Designing a minibinder against a DUF1428 domain-containing protein

The site on this DUF1428 domain-containing protein is rich in methionine and aromatic side chains, with charged residues and polar backbone groups among them. A binder has to cover the oily surface without leaving polar groups buried and unpaired. All structures and binding effects described here come from prediction, not from experiment.

Target sequence: MAFISGFLTPVSESRKEEYIDSARIAWPLFKDFGALTMRECWGVDVPDGKVTSFPMAVKLEPGEVVVFSWIEWPDKATCDACMATMETDPRWQDMAMPFDGKRMMFGGFEEVFAG

Starting binder sequence: GRSAFSAAGAYAILESVAWALKNLSGESRYRFIVRILDRFDPKRDSSLIDAVLDRLDNHPELKRRVEEYLRRRR

Predicted starting complex, target first:
Amino acid sequence: MAFISGFLTPVSESRKEEYIDSARIAWPLFKDFGALTMRECWGVDVPDGKVTSFPMAVKLEPGEVVVFSWIEWPDKATCDACMATMETDPRWQDMAMPFDGKRMMFGGFEEVFAG
Amino acid sequence: GRSAFSAAGAYAILESVAWALKNLSGESRYRFIVRILDRFDPKRDSSLIDAVLDRLDNHPELKRRVEEYLRRRR
Repeated sequence: MAFISGFLTPVSESRKEEYIDSARIAWPLFKDFGALTMRECWGVDVPDGKVTSFPMAVKLEPGEVVVFSWIEWPDKATCDACMATMETDPRWQDMAMPFDGKRMMFGGFEEVFAG
Repeated sequence: GRSAFSAAGAYAILESVAWALKNLSGESRYRFIVRILDRFDPKRDSSLIDAVLDRLDNHPELKRRVEEYLRRRR
């Protein structure tokens, strides 16, 4: 049963290629820690919503796009082990892609069905 | 040359901090967080450092200690 790390990120439209380049660099590191897949999805048809929405959730600003992302792990323990190594593992180096981390949302999810 | 990461990288850093807040305490928690922050340049990576600090709002003593550490490291 997979464990999913999900996150939503507000990213400036002008930084799309920079974002993609950063994702390409980051994936091998997560793979080495045991991640099964990583998906980074650029918002293109995301409703504004009434009660709630992806844009509302990240307090999206003019000129920004919601990026919908997840990392699949074989289990939560693998994800936890990765997170626990941040303190000491030199492979977690500086950030190359700036964005407003205050508005980033994230969480962990148990996969309860896959089709 | 770069070893920086995208939103996934920022997620991992912020999730590691959240993990430490949940699973560690006292000196172990403080040490974990400052060791993570030692990997980042205060001038280049200020937005990520600020995002970490914002996640410490519910732990004001820890936040104060981390802020003091960052000032001294400068």

The 74-residue binder lays its first helix across the site, with binder Y11 reaching the target's strands, while its second and third helices add further contacts. Each design is compared with the reference, the best design so far. Residues belong to the binder unless marked as the target's.

1. A8S with S16L gives a predicted loss, and the starting design remains the reference. In the first helix, A8 rests against target F7 and F30, while S16 hydrogen bonds to the backbone of target M83. The variant cannot be placed reliably, so its contacts are unknown. Either a hydroxyl among aromatic rings or a bulky leucine in place of a hydrogen-bonding serine could be responsible.

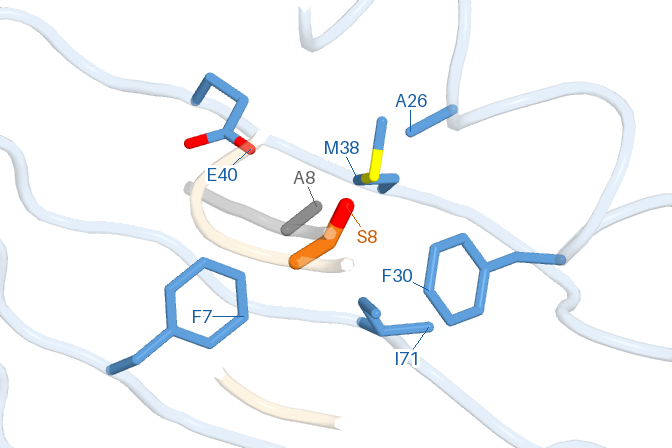
A8S with target F7, A26, F30 and M38, showing the old side chain in gray, the new one in orange and target residues in blue. In every panel, a dashed line is a polar contact in that particular model; the text follows the consensus of the predictions, so the two can differ.

2. R2M with P42R comes out ahead in the prediction and becomes the reference. Both positions lie in loops. P42 has no consistent partner, whereas R42 forms a salt bridge with target D94. Position 2 only trades a glancing contact with target A96 for one with target E18. The charge pair is the more obvious explanation, though neither mutation is tested alone.

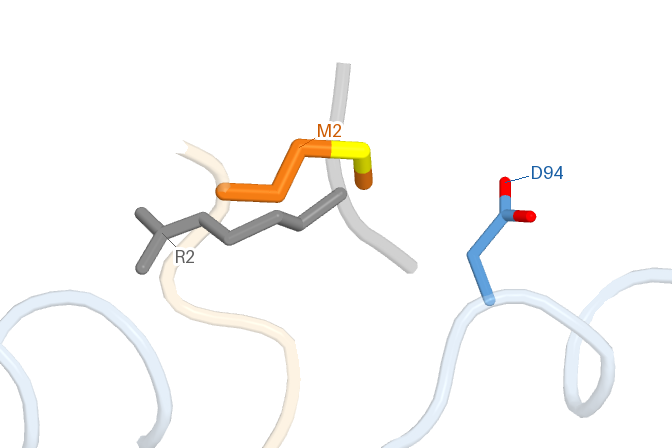
R2M with target D94, the old binder overlaid on the new pose.

3. A4N and R55L together are expected to enhance affinity, and both carry forward. In the third helix, R55 gives up hydrogen bonds to the backbone of target G101 and M104, and leucine lies against target F106. Loop residue 4 only grazes the target in either form. Nonpolar packing may repay the lost bonds, although other contacts also disappear, including that of D54 with target K102.

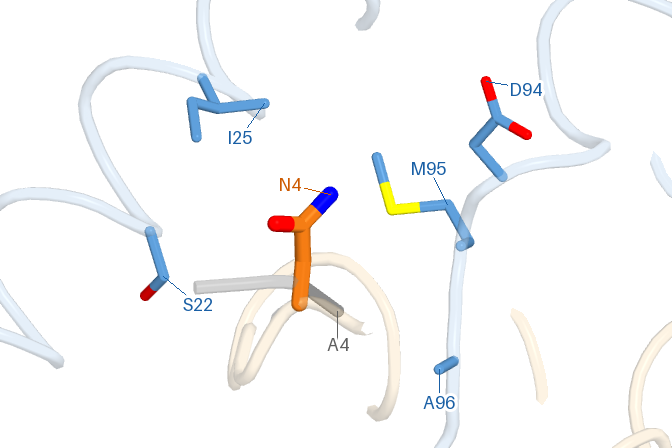
A4N with target S22, I25, D94, M95 and A96.

4. With S3I, S6G and E15Q, the modelled interface improves, and all three are kept. Loop residue 3, previously unengaged, now makes backbone hydrogen bonds with target D94 and A96. G6 loosens the contact with target S22, and F5 shifts toward target I25 and L29. In the first helix, Q15 still meets target M83 and F106, but without a charge. A more adaptable loop and a neutral residue beside nonpolar partners may both help.

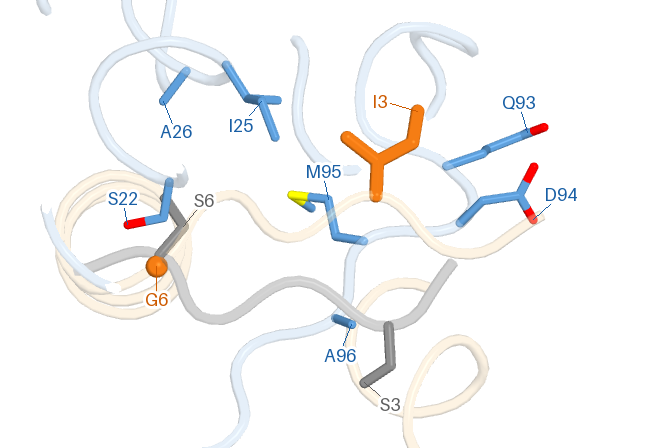
S6G and S3I with target S22, I25, D94, M95 and A96.

5. R35K with L48M yields a predicted gain and is the new reference. K35, in the second helix, touches target E87 but lacks arginine's salt bridge. M48, in the third, meets target M97 as leucine does. These local contacts do not explain the gain. Changes elsewhere may contribute: G6 acquires a backbone hydrogen bond with target A96, and R39 settles against target M86.

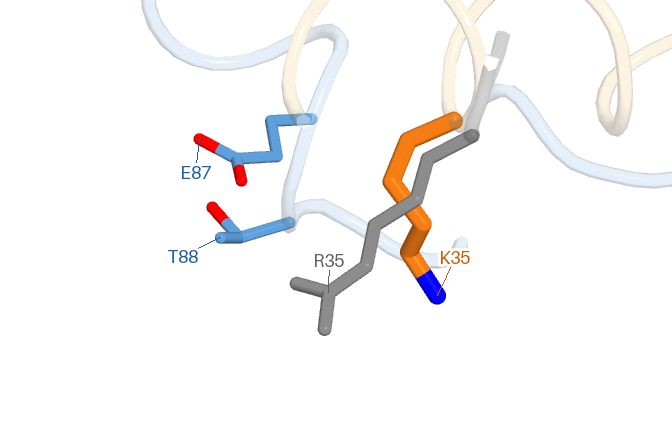
R35K with target E87 and T88.

6. Y11F with R39I produces a large predicted loss, so design 5 stays the reference. F11 keeps tyrosine's packing partners but cannot hydrogen bond to target S5. In the second helix, R39 bonds to the backbone of target M86, E87 and D89 and lies against several neighbours, whereas I39 touches only target Q93. A short branched side chain has neither arginine's reach nor its hydrogen bond donors, which plausibly accounts for much of the loss.

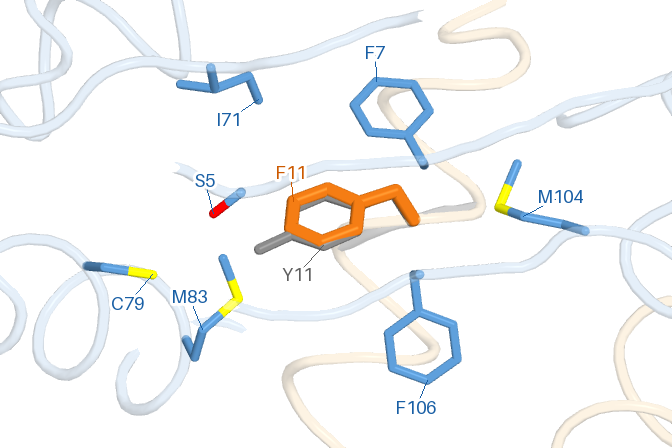
Y11F with target S5, F7, I71, M83 and F106.

7. F5L, Y11F and W19Y come out behind in the prediction and are dropped. In the opening loop, L5 loses target L29 but meets target I25 and W92. Y19, in the first helix, keeps tryptophan's partners, target D80, M83 and A84. F11 again lacks the bond to target S5, a likely cost that this combination cannot isolate.

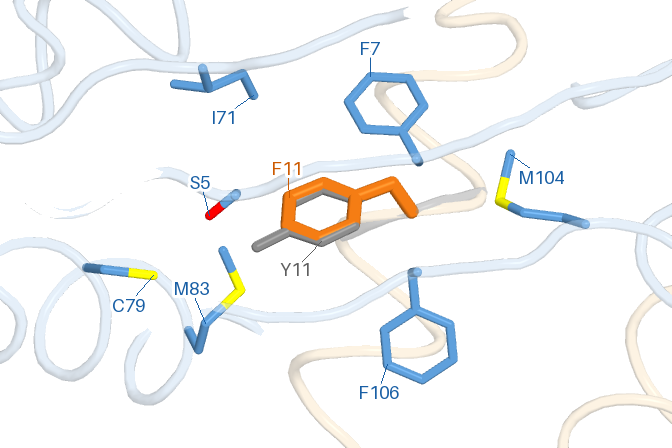
Y11F with target S5, F7, C79, M83 and M104.

8. With Y11F alone, predicted binding is reduced, and tyrosine stays. The ring still sits among target F7, I71, M83 and F106, and even adds target F30, but the hydrogen bond to target S5 is gone. Since only a hydroxyl is removed, the inference is that it satisfies a polar group within an otherwise nonpolar pocket. The larger loss in design 6 then suggests an additional cost from R39I.

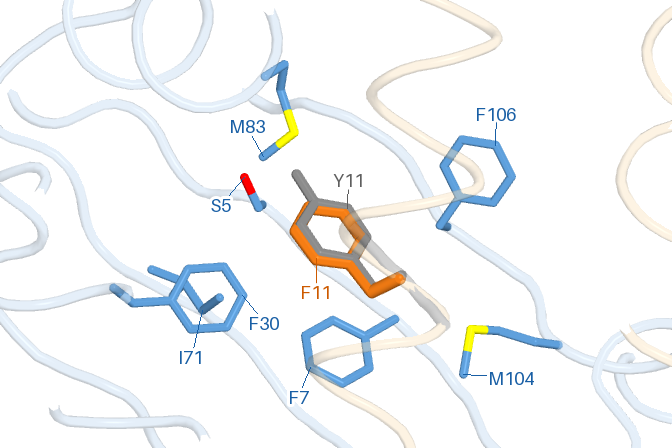
Y11F with target S5, F7, F30, I71 and F106.

9. A18V with W19Y leaves predicted binding essentially unchanged, and neither is adopted. V18, in the first helix, makes fuller contact with target F106 than alanine does, while Q15 loses its contact with that ring. Y19 again covers target D80, M83 and A84. This patch appears to accept either aromatic residue, although opposing effects could be cancelling.

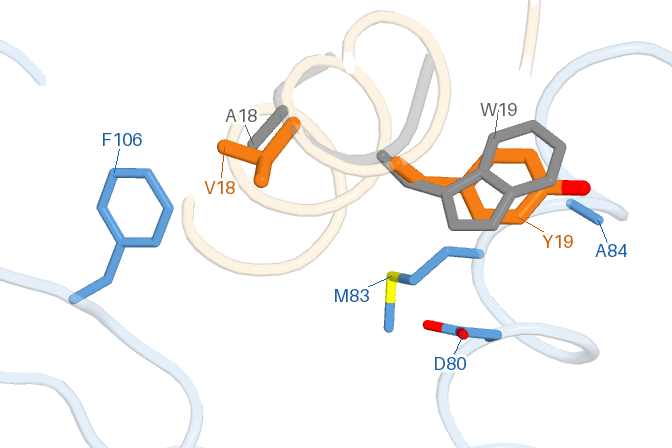
W19Y and A18V with target D80, M83, A84 and F106.

10. A10M is expected to enhance affinity and becomes the reference. This first-helix position keeps target M97 and M104 as partners and now reaches target F99. The gain belongs to a single mutation, and it comes even though F5 and G6 lose backbone bonds to target A96. The long, flexible methionine probably fills nonpolar space that alanine leaves open.

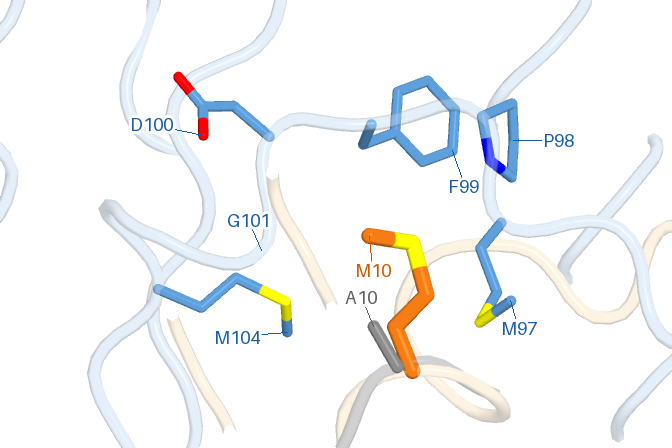
A10M with target M97, P98, F99 and M104.

11. With A8R, Q15M and I36Q, the modelled interface deteriorates sharply, and design 10 remains the reference. A8 touches target F30, while R8 extends to a salt bridge with target E40 and hydrogen bonds with target Y19 and S69. M15 adds target F7, and Q36, in the second helix, exchanges packing against target M86 for a bond to target E87. Meanwhile Y11 loses its bond to target S5. The new polar contacts may not repay burying a large charged group and disturbing the first helix.

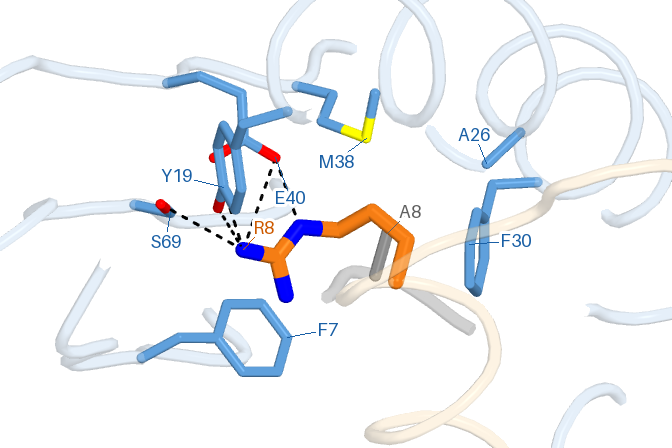
A8R with target F7, Y19, F30, E40 and S69.

12. W19Y with R39I falls far behind in the prediction and is discarded. Position 19 keeps its partners, but I39 touches target Q93 in place of arginine's packing and backbone hydrogen bond at target M86. Because W19Y is tolerated in design 9, and R39I also accompanies the large loss in design 6, removing the arginine is the likelier cause.

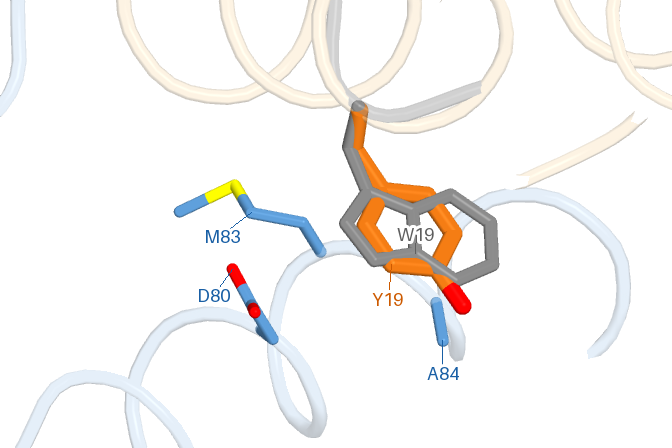
W19Y with target D80, M83 and A84.

13. G9F, Q15E and R31Y bring a large predicted loss, and none is kept. No reliable bound arrangement emerges. In the reference, G9 of the first helix skims target F30 and M95, Q15 meets target M83 and F106, and R31 of the second helix brushes target E87. Earlier designs dock with E15, so crowding by the ring at position 9 is a reasonable but unproven suspect.

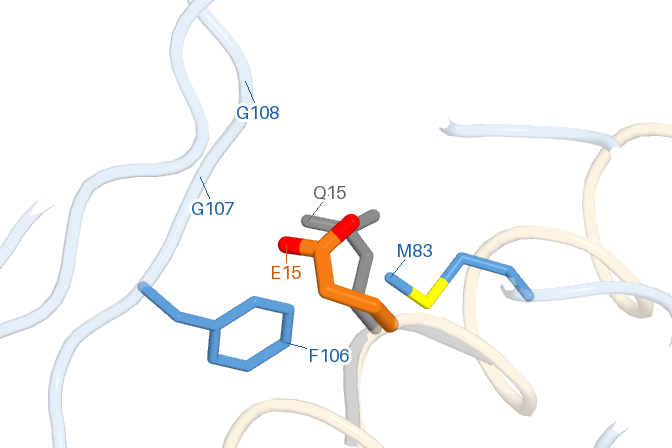
Q15E with target M83, F106, G107 and G108, the variant overlaid on the earlier design's pose.

14. A7I, Q15S and R39P are expected to reduce affinity greatly, and the reference stands. In the first helix, I7 keeps alanine's contacts with target T9 and Y19 and adds others, including target F7, V11 and F99. S15 retains glutamine's partners. P39 loses the bond to target M86, and proline may also distort the second helix. That could outweigh any extra packing, or isoleucine could itself be too large.

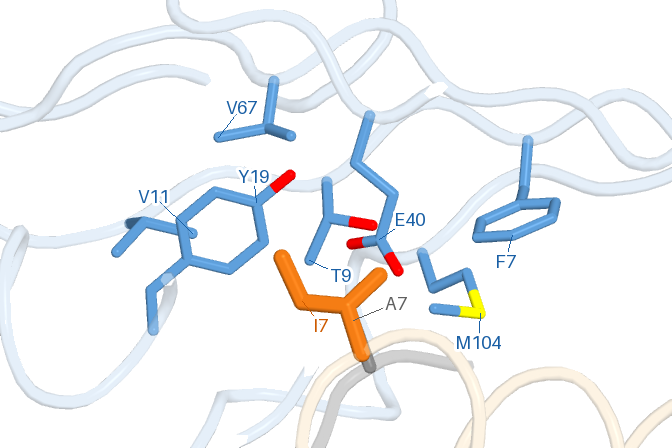
A7I with target F7, T9, V11, Y19, V67 and M104.

15. For G1K with F40K, predicted binding is strongly reduced, and both are rejected. At the chain's start, K1 loses glycine's faint contact with target D94. Loop residue F40 rests on target M97, whereas K40 pairs with target D94, and M10 loses target F99. A salt bridge seems a poor substitute for this nonpolar packing, although G1K may share the cost.

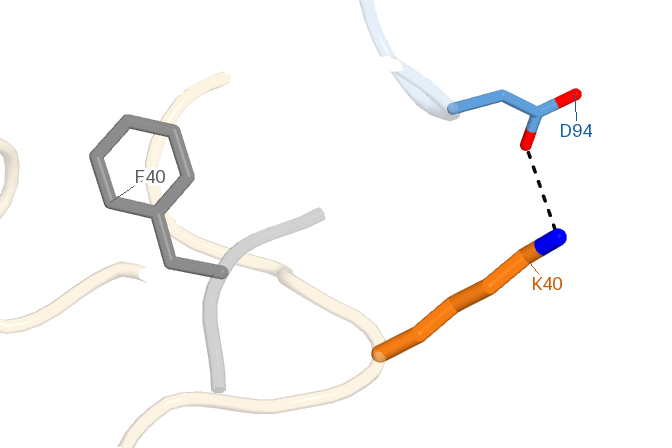
F40K with target D94, the old binder overlaid on the new pose.

16. S47D gives a predicted loss and is not carried forward. In the third helix, serine hydrogen bonds to target D100 and to the backbone of target G101 and K102. Aspartate still touches target K102, but loses those bonds and brings a negative charge close to target D100. Repulsion and the missing hydroxyl are both likely causes.

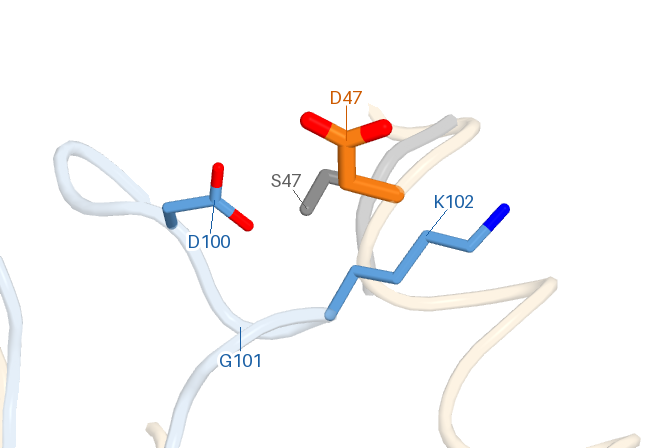
S47D with target D100, G101 and K102.

Design 10 is the best overall, and its confidently modelled complex comes out far ahead of the start. It carries R2M, S3I, A4N, S6G, A10M, E15Q, R35K, P42R, L48M and R55L.

Final binder sequence: GMINFGAAGMYAILQSVAWALKNLSGESRYRFIVKILDRFDRKRDSSMIDAVLDLLDNHPELKRRVEEYLRRRR

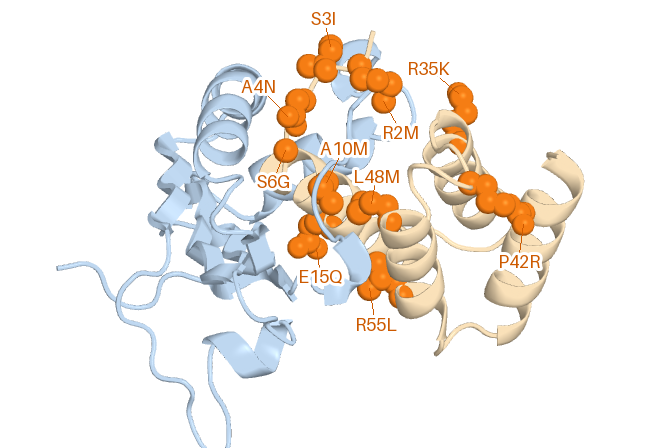
The whole final complex, with the target in pale blue, the binder in pale orange and side chains that differ from the start as orange spheres.

The predictions favor a largely nonpolar first helix supported by well-placed hydrogen bonds. Single mutations give the clearest evidence: tyrosine at 11 to pack and bond to target S5, methionine at 10 to reach target M97, F99 and M104, and serine rather than aspartate at 47 beside target D100. Combined mutations suggest arginine at 39 for the backbone of target M86, phenylalanine at 40 against target M97, and an opening loop that can pair with the backbone of target D94 and A96. Neutral Q15 and nonpolar L55 appear to suit target F106, while position 19 seems to accept tryptophan or tyrosine.

The predictions disfavor removing the hydroxyl at 11, placing an acid at 47, or replacing R39 with isoleucine or proline. Less certainly, they argue for keeping positions 7, 8, 9 and 16 small, and against trading nonpolar packing at 8 or 40 for a salt bridge.